An antibody Fv against a DUF721 domain

The starting design was an antibody Fv that lay across a largely helical face of a DUF721 domain-containing protein from a candidate division Zixibacteria bacterium. All structures and binding outcomes here were computed, not measured.

Target: MAREPEKIGGLIAGYLDKLGFSSRLGKQEAVLHWSEIVGPRIAQETQAVRIDGDTLVVKVTQAAWRQQLSFLKGELLAKLDSKLEKGCIKDIRFI

Starting design: VH: EVQLQQSGPELEKPGASVKISCMASGYTSTDSEMNWVKQSNGKSLEWIGNINLSIGSTRYNQKFKDKATLTVDKSSSTAYMQLKSLTSEDSAVYYCARQRISFIGSDYFDYWGQGTSVTVSS VL: DIVMTQSPATLSVTPGDRVSLSCRASQSVGYYLHWYQQKSHESPRLLIKYATQSVIPSRFSGSGSGSDFTLSINSVEPEDVGVYYCQNAYSSVYTFGSGTKLEIK

Backbone model:
Amino acid sequence: MAREPEKIGGLIAGYLDKLGFSSRLGKQEAVLHWSEIVGPRIAQETQAVRIDGDTLVVKVTQAAWRQQLSFLKGELLAKLDSKLEKGCIKDIRFI
Amino acid sequence: EVQLQQSGPELEKPGASVKISCMASGYTSTDSEMNWVKQSNGKSLEWIGNINLSIGSTRYNQKFKDKATLTVDKSSSTAYMQLKSLTSEDSAVYYCARQRISFIGSDYFDYWGQGTSVTVSS
Amino acid sequence: DIVMTQSPATLSVTPGDRVSLSCRASQSVGYYLHWYQQKSHESPRLLIKYATQSVIPSRFSGSGSGSDFTLSINSVEPEDVGVYYCQNAYSSVYTFGSGTKLEIK
Repeated sequence: MAREPEKIGGLIAGYLDKLGFSSRLGKQEAVLHWSEIVGPRIAQETQAVRIDGDTLVVKVTQAAWRQQLSFLKGELLAKLDSKLEKGCIKDIRFI
Repeated sequence: EVQLQQSGPELEKPGASVKISCMASGYTSTDSEMNWVKQSNGKSLEWIGNINLSIGSTRYNQKFKDKATLTVDKSSSTAYMQLKSLTSEDSAVYYCARQRISFIGSDYFDYWGQGTSVTVSS
Repeated sequence: DIVMTQSPATLSVTPGDRVSLSCRASQSVGYYLHWYQQKSHESPRLLIKYATQSVIPSRFSGSGSGSDFTLSINSVEPEDVGVYYCQNAYSSVYTFGSGTKLEIK
């Protein structure tokens, strides 16, 4: 009894997601899920744009906020480590 | 210990302006925003807006953007709210409330001032 | 704006009762929902943050997520008289429920 083979790829990806296999998605989760990671207040002033190596690039909507966000960088990196694979993001650049 | 001390009650005529102060003590302003909340009829709560105590940037509820002006004096750790063109609808108790931003996702008001009563005579 | 609807408006109880206060959001706020207590002649104070996280170990507990939330008081005491507010902190405009007044019969 042959079955449609196109479901194998989707089934394997869905199964890995259910098992919480997140190492493949570590860095990308920072960009895709930025607002869930940092919360709505910080997300109102920022946008995660891309990953450059191990550095997350974050656009800041108001220039004055860059200095304050730089003071929060350590706490932000700790939050990323708690939500993502530890150490996959080593720095944040605010643009 | 964090304390927020607001200025005293105001009795004003329609059309006047009032400036309410909120003096913060017991913490540094580098990681906080000060929120302002209107309480009408002893119950209804409305968020007016907030001000970043370190950099002075503001956000306003659109309903209040033509009514309230938020400022901060960093040297005295004092936030201000000016209400202009007062009407009887502005009679209320106004609170300042602190929100920390030094921890990601902090968006609750952990300390409140004692409130400032504003009464606009008819 | 996200409308926060609280029920009942007034809840009259006997000391020792277990009670539940409802808060519903017009759209999902995730867990960005906070509860405040305001006693007579006082300013509000934070009781529950992020829907379920009690600020002080106490008779107060929160539950729910998304758009449907409950504040529970395990055993009401006379000192619990006051008004209880839920607050949406998800959107750029913070909004409060109309409050539930708790009173003792």

Binder residues are marked VH or VL and numbered sequentially along each chain. In CDR-H1, VH E33 formed a salt bridge with target R41, and the VH T30 backbone hydrogen-bonded to target Q68. In CDR-H2, VH N52, S57 and R59 hydrogen-bonded to target Q68, W65 and Q44 respectively, while VH I55 rested on target A64 and W65. From CDR-H3, VH I101 lay against target W65 and Q68, and VH F103 against target E75. VL Y32 covered target G39 and P40.

1. The first trial paired VH E33->W with VL S91->H in CDR-L3, and decreased the predicted affinity. VH E33 had balanced the charge of target R41, whereas VL S91 had only grazed target Q44. The variant could not be placed with confidence, so its contacts were unknown. Trading a salt bridge for a bulky neutral ring was the likelier cause, though the two replacements were not separated.

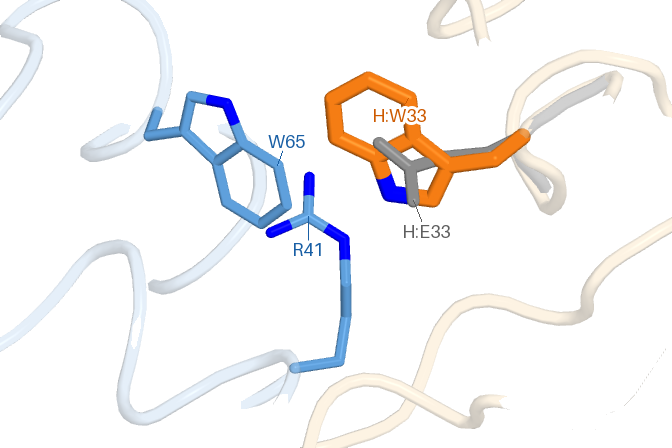
VH E33->W near target R41 and W65, with the variant laid onto the earlier pose, the old side chain gray, the new one orange and target residues blue. Here and below, any dashes link polar atoms that lie close in one sampled model; the discussion ignores those that don't recur across predictions.

2. With VH S57->Q, the binder was predicted to bind better. Serine had hydrogen-bonded only to target W65; glutamine kept that bond and added bonds to target R41 and E45. Its longer amide both donates and accepts hydrogen bonds, which probably suited a site bearing both charges. Farther off, VH S102 gained a hydrogen bond to target E75, and VH F103 settled against target L69 and L72. This variant became the incumbent.

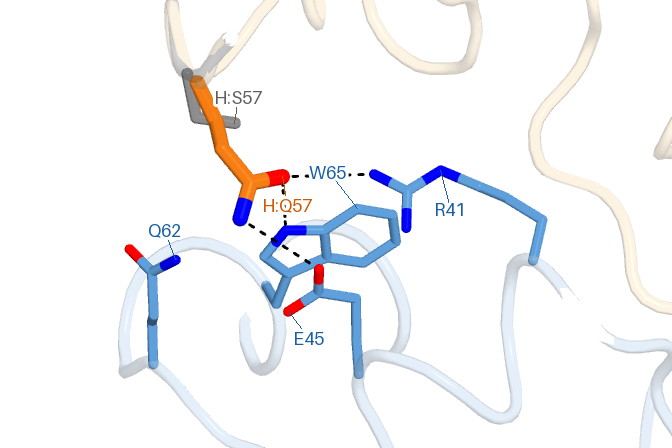
VH S57->Q with target R41, E45, Q62 and W65.

3. Benchmarked against the incumbent, VH I104->F with VH D107->G, both in CDR-H3, ranked lower for predicted binding and was dropped. The isoleucine had leaned on target E75, and the phenylalanine lay against target K79 instead. The aspartate had contacted target P40 and hydrogen-bonded to the target R41 backbone, while glycine made no lasting contact. VL Y90 picked up target P40, but VL Y32 lost a bond to the target E36 backbone. Removing the aspartate's anchorage may have hurt, although either replacement could have been responsible.

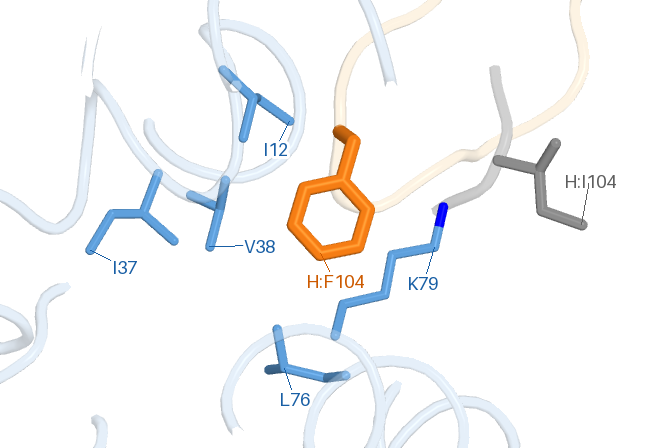
VH I104->F with target I12, I37, V38, L76 and K79.

4. The VH I55->W variant seemed, in the prediction, to bind far less strongly than the incumbent. Isoleucine had fitted against target A64 and W65, and with tryptophan no reliable pose emerged. I would infer that this patch on the helix suited a compact hydrophobic group and could not accommodate an indole.

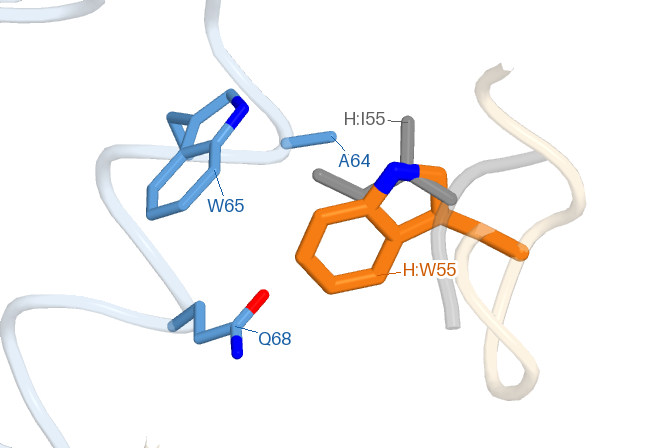
VH I55->W with target A64, W65 and Q68.

5. The modeled complex suggested that VH Q57->N greatly loosened binding. Glutamine had linked target R41, E45 and W65, whereas the asparagine variant gave no trustworthy pose. The same amide on an arm one methylene shorter may have missed those partners. Length alone was an incomplete explanation, however, since the still shorter serine had bonded to target W65.

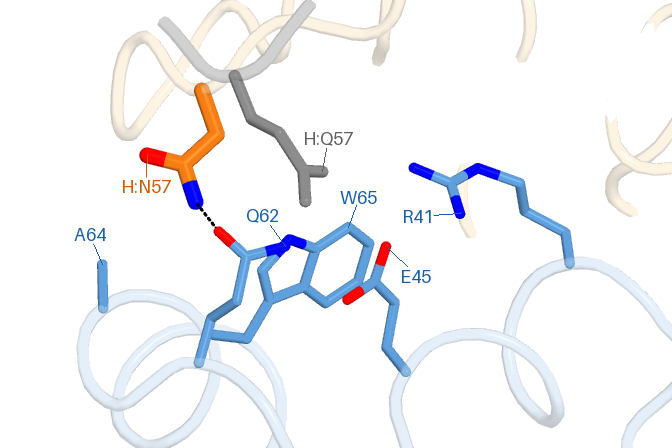
VH Q57->N with target R41, E45, Q62, A64 and W65.

6. Together, VH D107->E and VL G30->K in CDR-L1 increased the predicted affinity. Glutamate preserved the aspartate's contact with target P40 and its bond to the target R41 backbone, and also packed against that arginine, presumably through its extra reach. The lysine brushed target E36, where glycine had made no stable contact; the charges were complementary, but the touch was light. VL Y32 lost its bond to the target E36 backbone. Neither replacement could take sole credit, and both were carried forward.

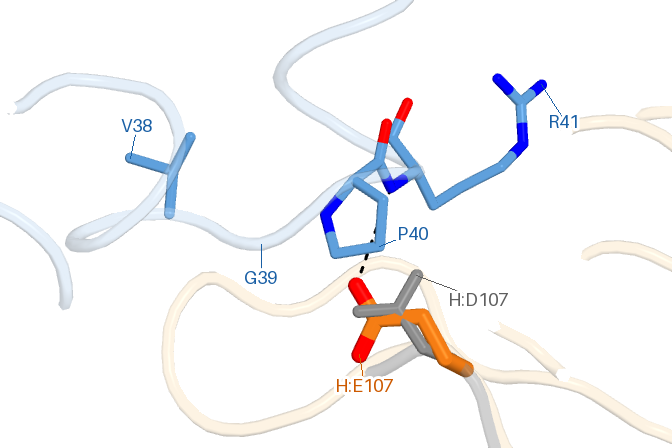
VH D107->E with target V38, G39, P40 and R41.

7. When VH S32->T in CDR-H1 was combined with VH F103->Y, the binder was expected to bind far worse. The serine's faint contact with target Q68 disappeared. The phenylalanine had nestled among target V38, I42, L69, L72, E75 and L76, its backbone bonded to target E75 and K79; tyrosine merely lay against those last two. VH S102 also lost its bond to target E75, and VH I55 its contact with target Q68. The cost of burying a hydroxyl in a hydrophobic pocket was the natural suspect, though it was not tested alone.

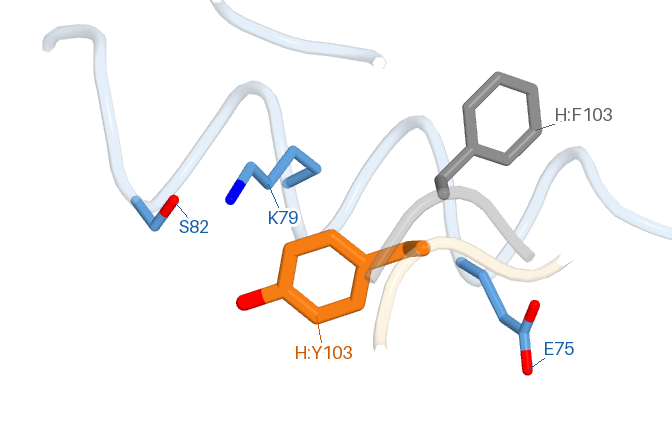
VH F103->Y with target E75, K79 and S82.

8. Against the incumbent, VH S54->I with VH Q57->E, both in CDR-H2, ranked lower for modeled binding. Isoleucine, like serine, hardly reached target Q68. Glutamate bonded to target Q62 and W65 but gave up the glutamine's bonds to target R41 and E45. A carboxylate cannot donate a hydrogen bond, and this one sat close to the like charge of target E45, which plausibly accounted for much of the decline.

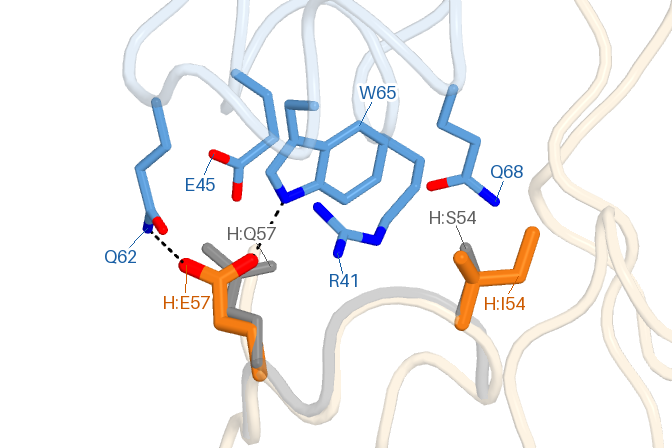
VH Q57->E and VH S54->I with target R41, E45, Q62, W65 and Q68.

9. The VH S102->W variant appeared to have a far lower predicted affinity than the incumbent. Serine's hydrogen bond to target E75 gave way to packing on target L72 and E75. Next door, VH F103 lost target I42, L69 and L72, so the new surface apparently came at the expense of the neighbor's seat in the pocket.

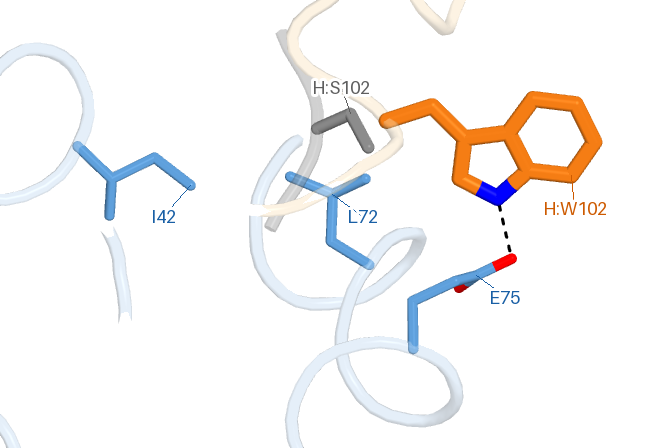
VH S102->W with target I42, L72 and E75.

10. Modeling suggested that VH I101->T loosened binding sharply. Isoleucine had packed against target W65, and the threonine variant had no dependable pose. Threonine keeps the branched shape but is smaller and polar, so this position probably needed a fully hydrophobic surface against the target's indole.

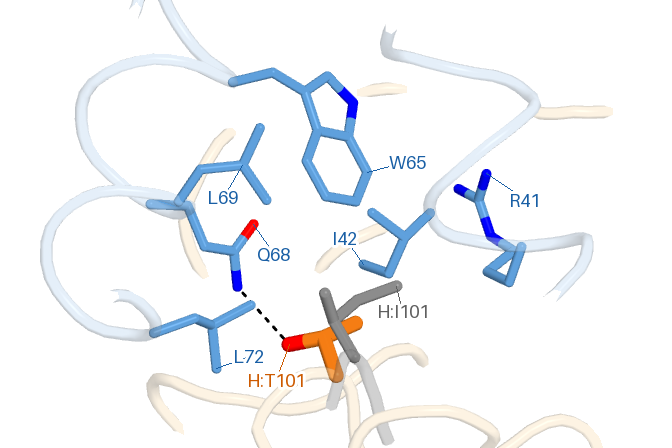
VH I101->T with target R41, I42, W65, Q68, L69 and L72.

11. Combining VH S102->L with VL Y90->V in CDR-L3 greatly decreased the predicted affinity. Leucine lay on target L72 in place of serine's bond to target E75, and valine scarcely reached target P40, which the tyrosine had covered. VH I104 gained contact with target K83, but VH F103 lost target L69 and L72 and its backbone bond to target E75. The disturbance resembled that in trial 9, although the VL replacement may have contributed.

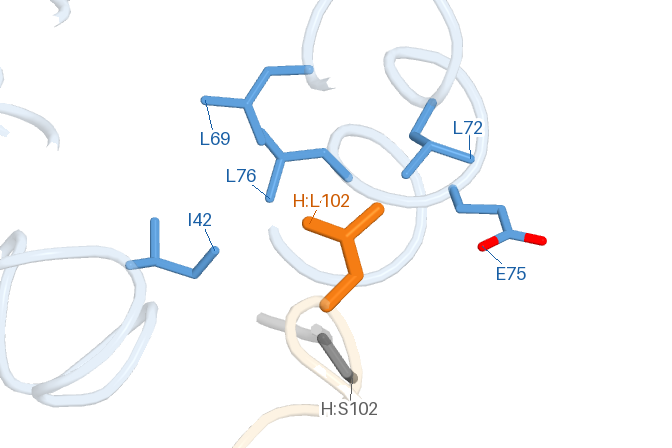
VH S102->L with target I42, L69, L72, E75 and L76.

12. With VH S102->G, the binder was predicted to bind far worse. Glycine lacked the serine's hydrogen bond and only skimmed target E75, while VH F103 came away from target V38, I42 and L69. Excess bulk therefore could not explain every loss at this position. More likely, the serine hydroxyl held the loop so that the phenylalanine could seat.

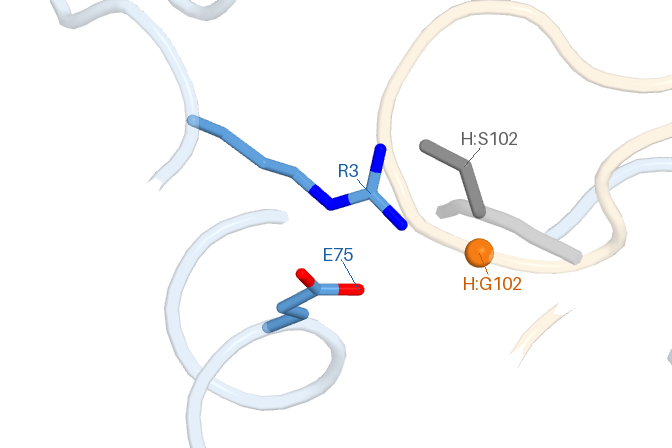
VH S102->G with target R3 and E75.

13. VH Q57->H with VH E107->D ranked far below the incumbent for predicted binding. Histidine bonded to target Q62 and W65, abandoning the glutamine's links to target R41 and E45. Aspartate barely met target P40 and R41, without the glutamate's bond to the target backbone, and VH I55 lost target Q68. Aspartate had made that backbone bond in earlier designs, so its poor contact here may have reflected a shifted pose as much as a shorter side chain.

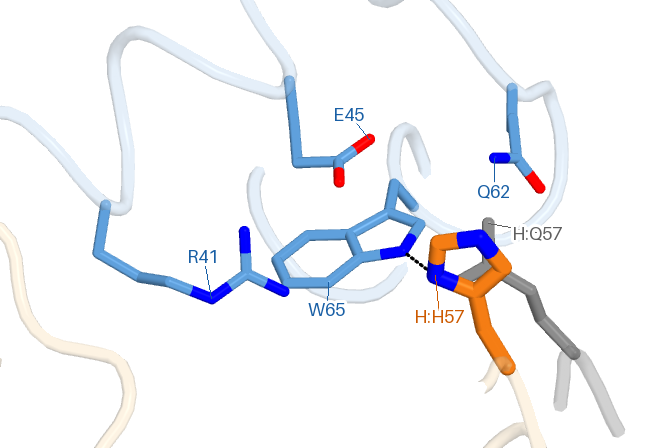
VH Q57->H with target R41, E45, Q62 and W65.

14. The variant with VH R59->D and VH S102->H seemed, by computation, to bind far less strongly than the incumbent. The arginine had packed on target R41 despite their like charges, and had hydrogen-bonded to target Q44. Aspartate formed no salt bridge and only grazed target Q44. Histidine rested on target E75 without the serine's hydrogen bond, and VH Q57 lost its bond to target R41. Because other changes to VH S102 had been costly alone, the charge reversal could not be judged separately.

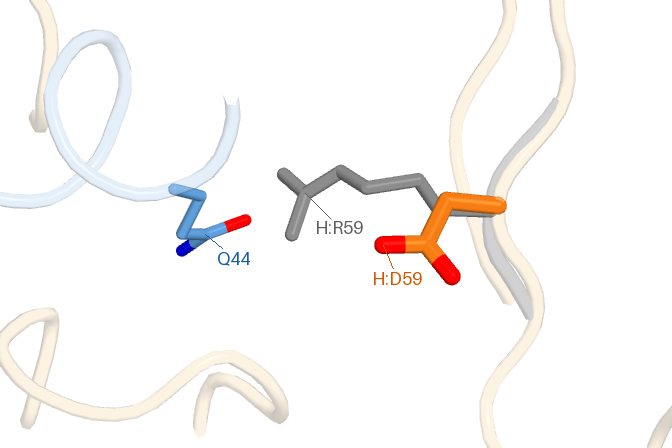
VH R59->D with target Q44.

15. The modeled complex suggested that VH D31->F in CDR-H1, with VH I104->S, tightened binding. The aspartate had hardly touched target Q68, whereas phenylalanine packed on target W65 and Q68. Serine exchanged the isoleucine's packing on target E75 for hydrogen bonds through both side chain and backbone, a sensible match for a carboxylate. VH T30, N52 and I55 lost contacts with target Q68, but the gains apparently outweighed this. Both replacements were kept, their separate shares unknown.

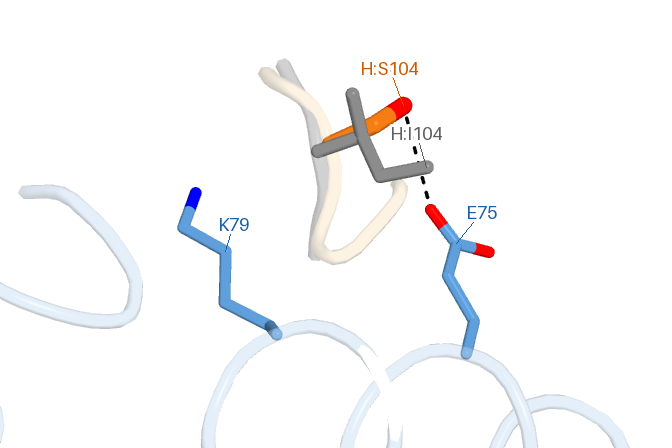
VH I104->S with target E75 and K79.

That variant was the best overall, with a confidently modeled interface and far better predicted binding than the start. It carried VH D31->F, S57->Q, I104->S and D107->E, and VL G30->K.

Final design: VH: EVQLQQSGPELEKPGASVKISCMASGYTSTFSEMNWVKQSNGKSLEWIGNINLSIGQTRYNQKFKDKATLTVDKSSSTAYMQLKSLTSEDSAVYYCARQRISFSGSEYFDYWGQGTSVTVSS VL: DIVMTQSPATLSVTPGDRVSLSCRASQSVKYYLHWYQQKSHESPRLLIKYATQSVIPSRFSGSGSGSDFTLSINSVEPEDVGVYYCQNAYSSVYTFGSGTKLEIK

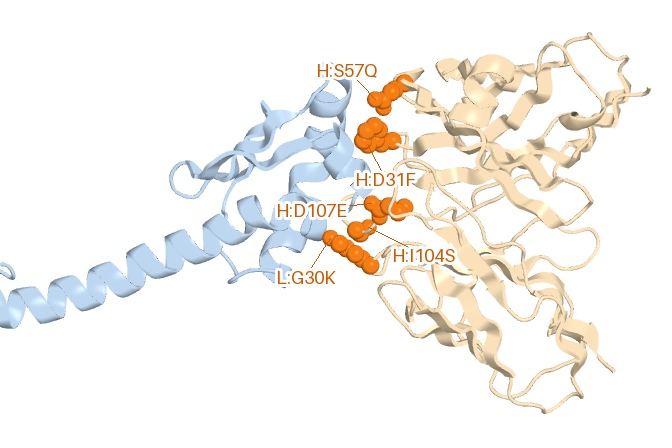
The final complex, with the target pale blue, the binder pale orange and side chains that differ from the start as orange spheres.

The predictions favored hydrophobic packing at two sites: phenylalanine at VH 103 in the pocket of target V38, I42, L69, L72 and L76, and isoleucines at VH 55 and 101 around target W65, with phenylalanine at VH 31 alongside. The polar surroundings favored glutamine at VH 57 between target R41, E45 and W65, and serine at VH 102, probably also at VH 104, for target E75. The best design also held glutamates at VH 33 and 107 against the side chain and backbone of target R41, with VL Y32 over target P40. The predictions argued against enlarging VH I55, making VH I101 polar, or replacing VH Q57 or S102. On the weaker evidence of paired replacements, they also disfavored a hydroxyl on the VH F103 ring and the loss of either acid.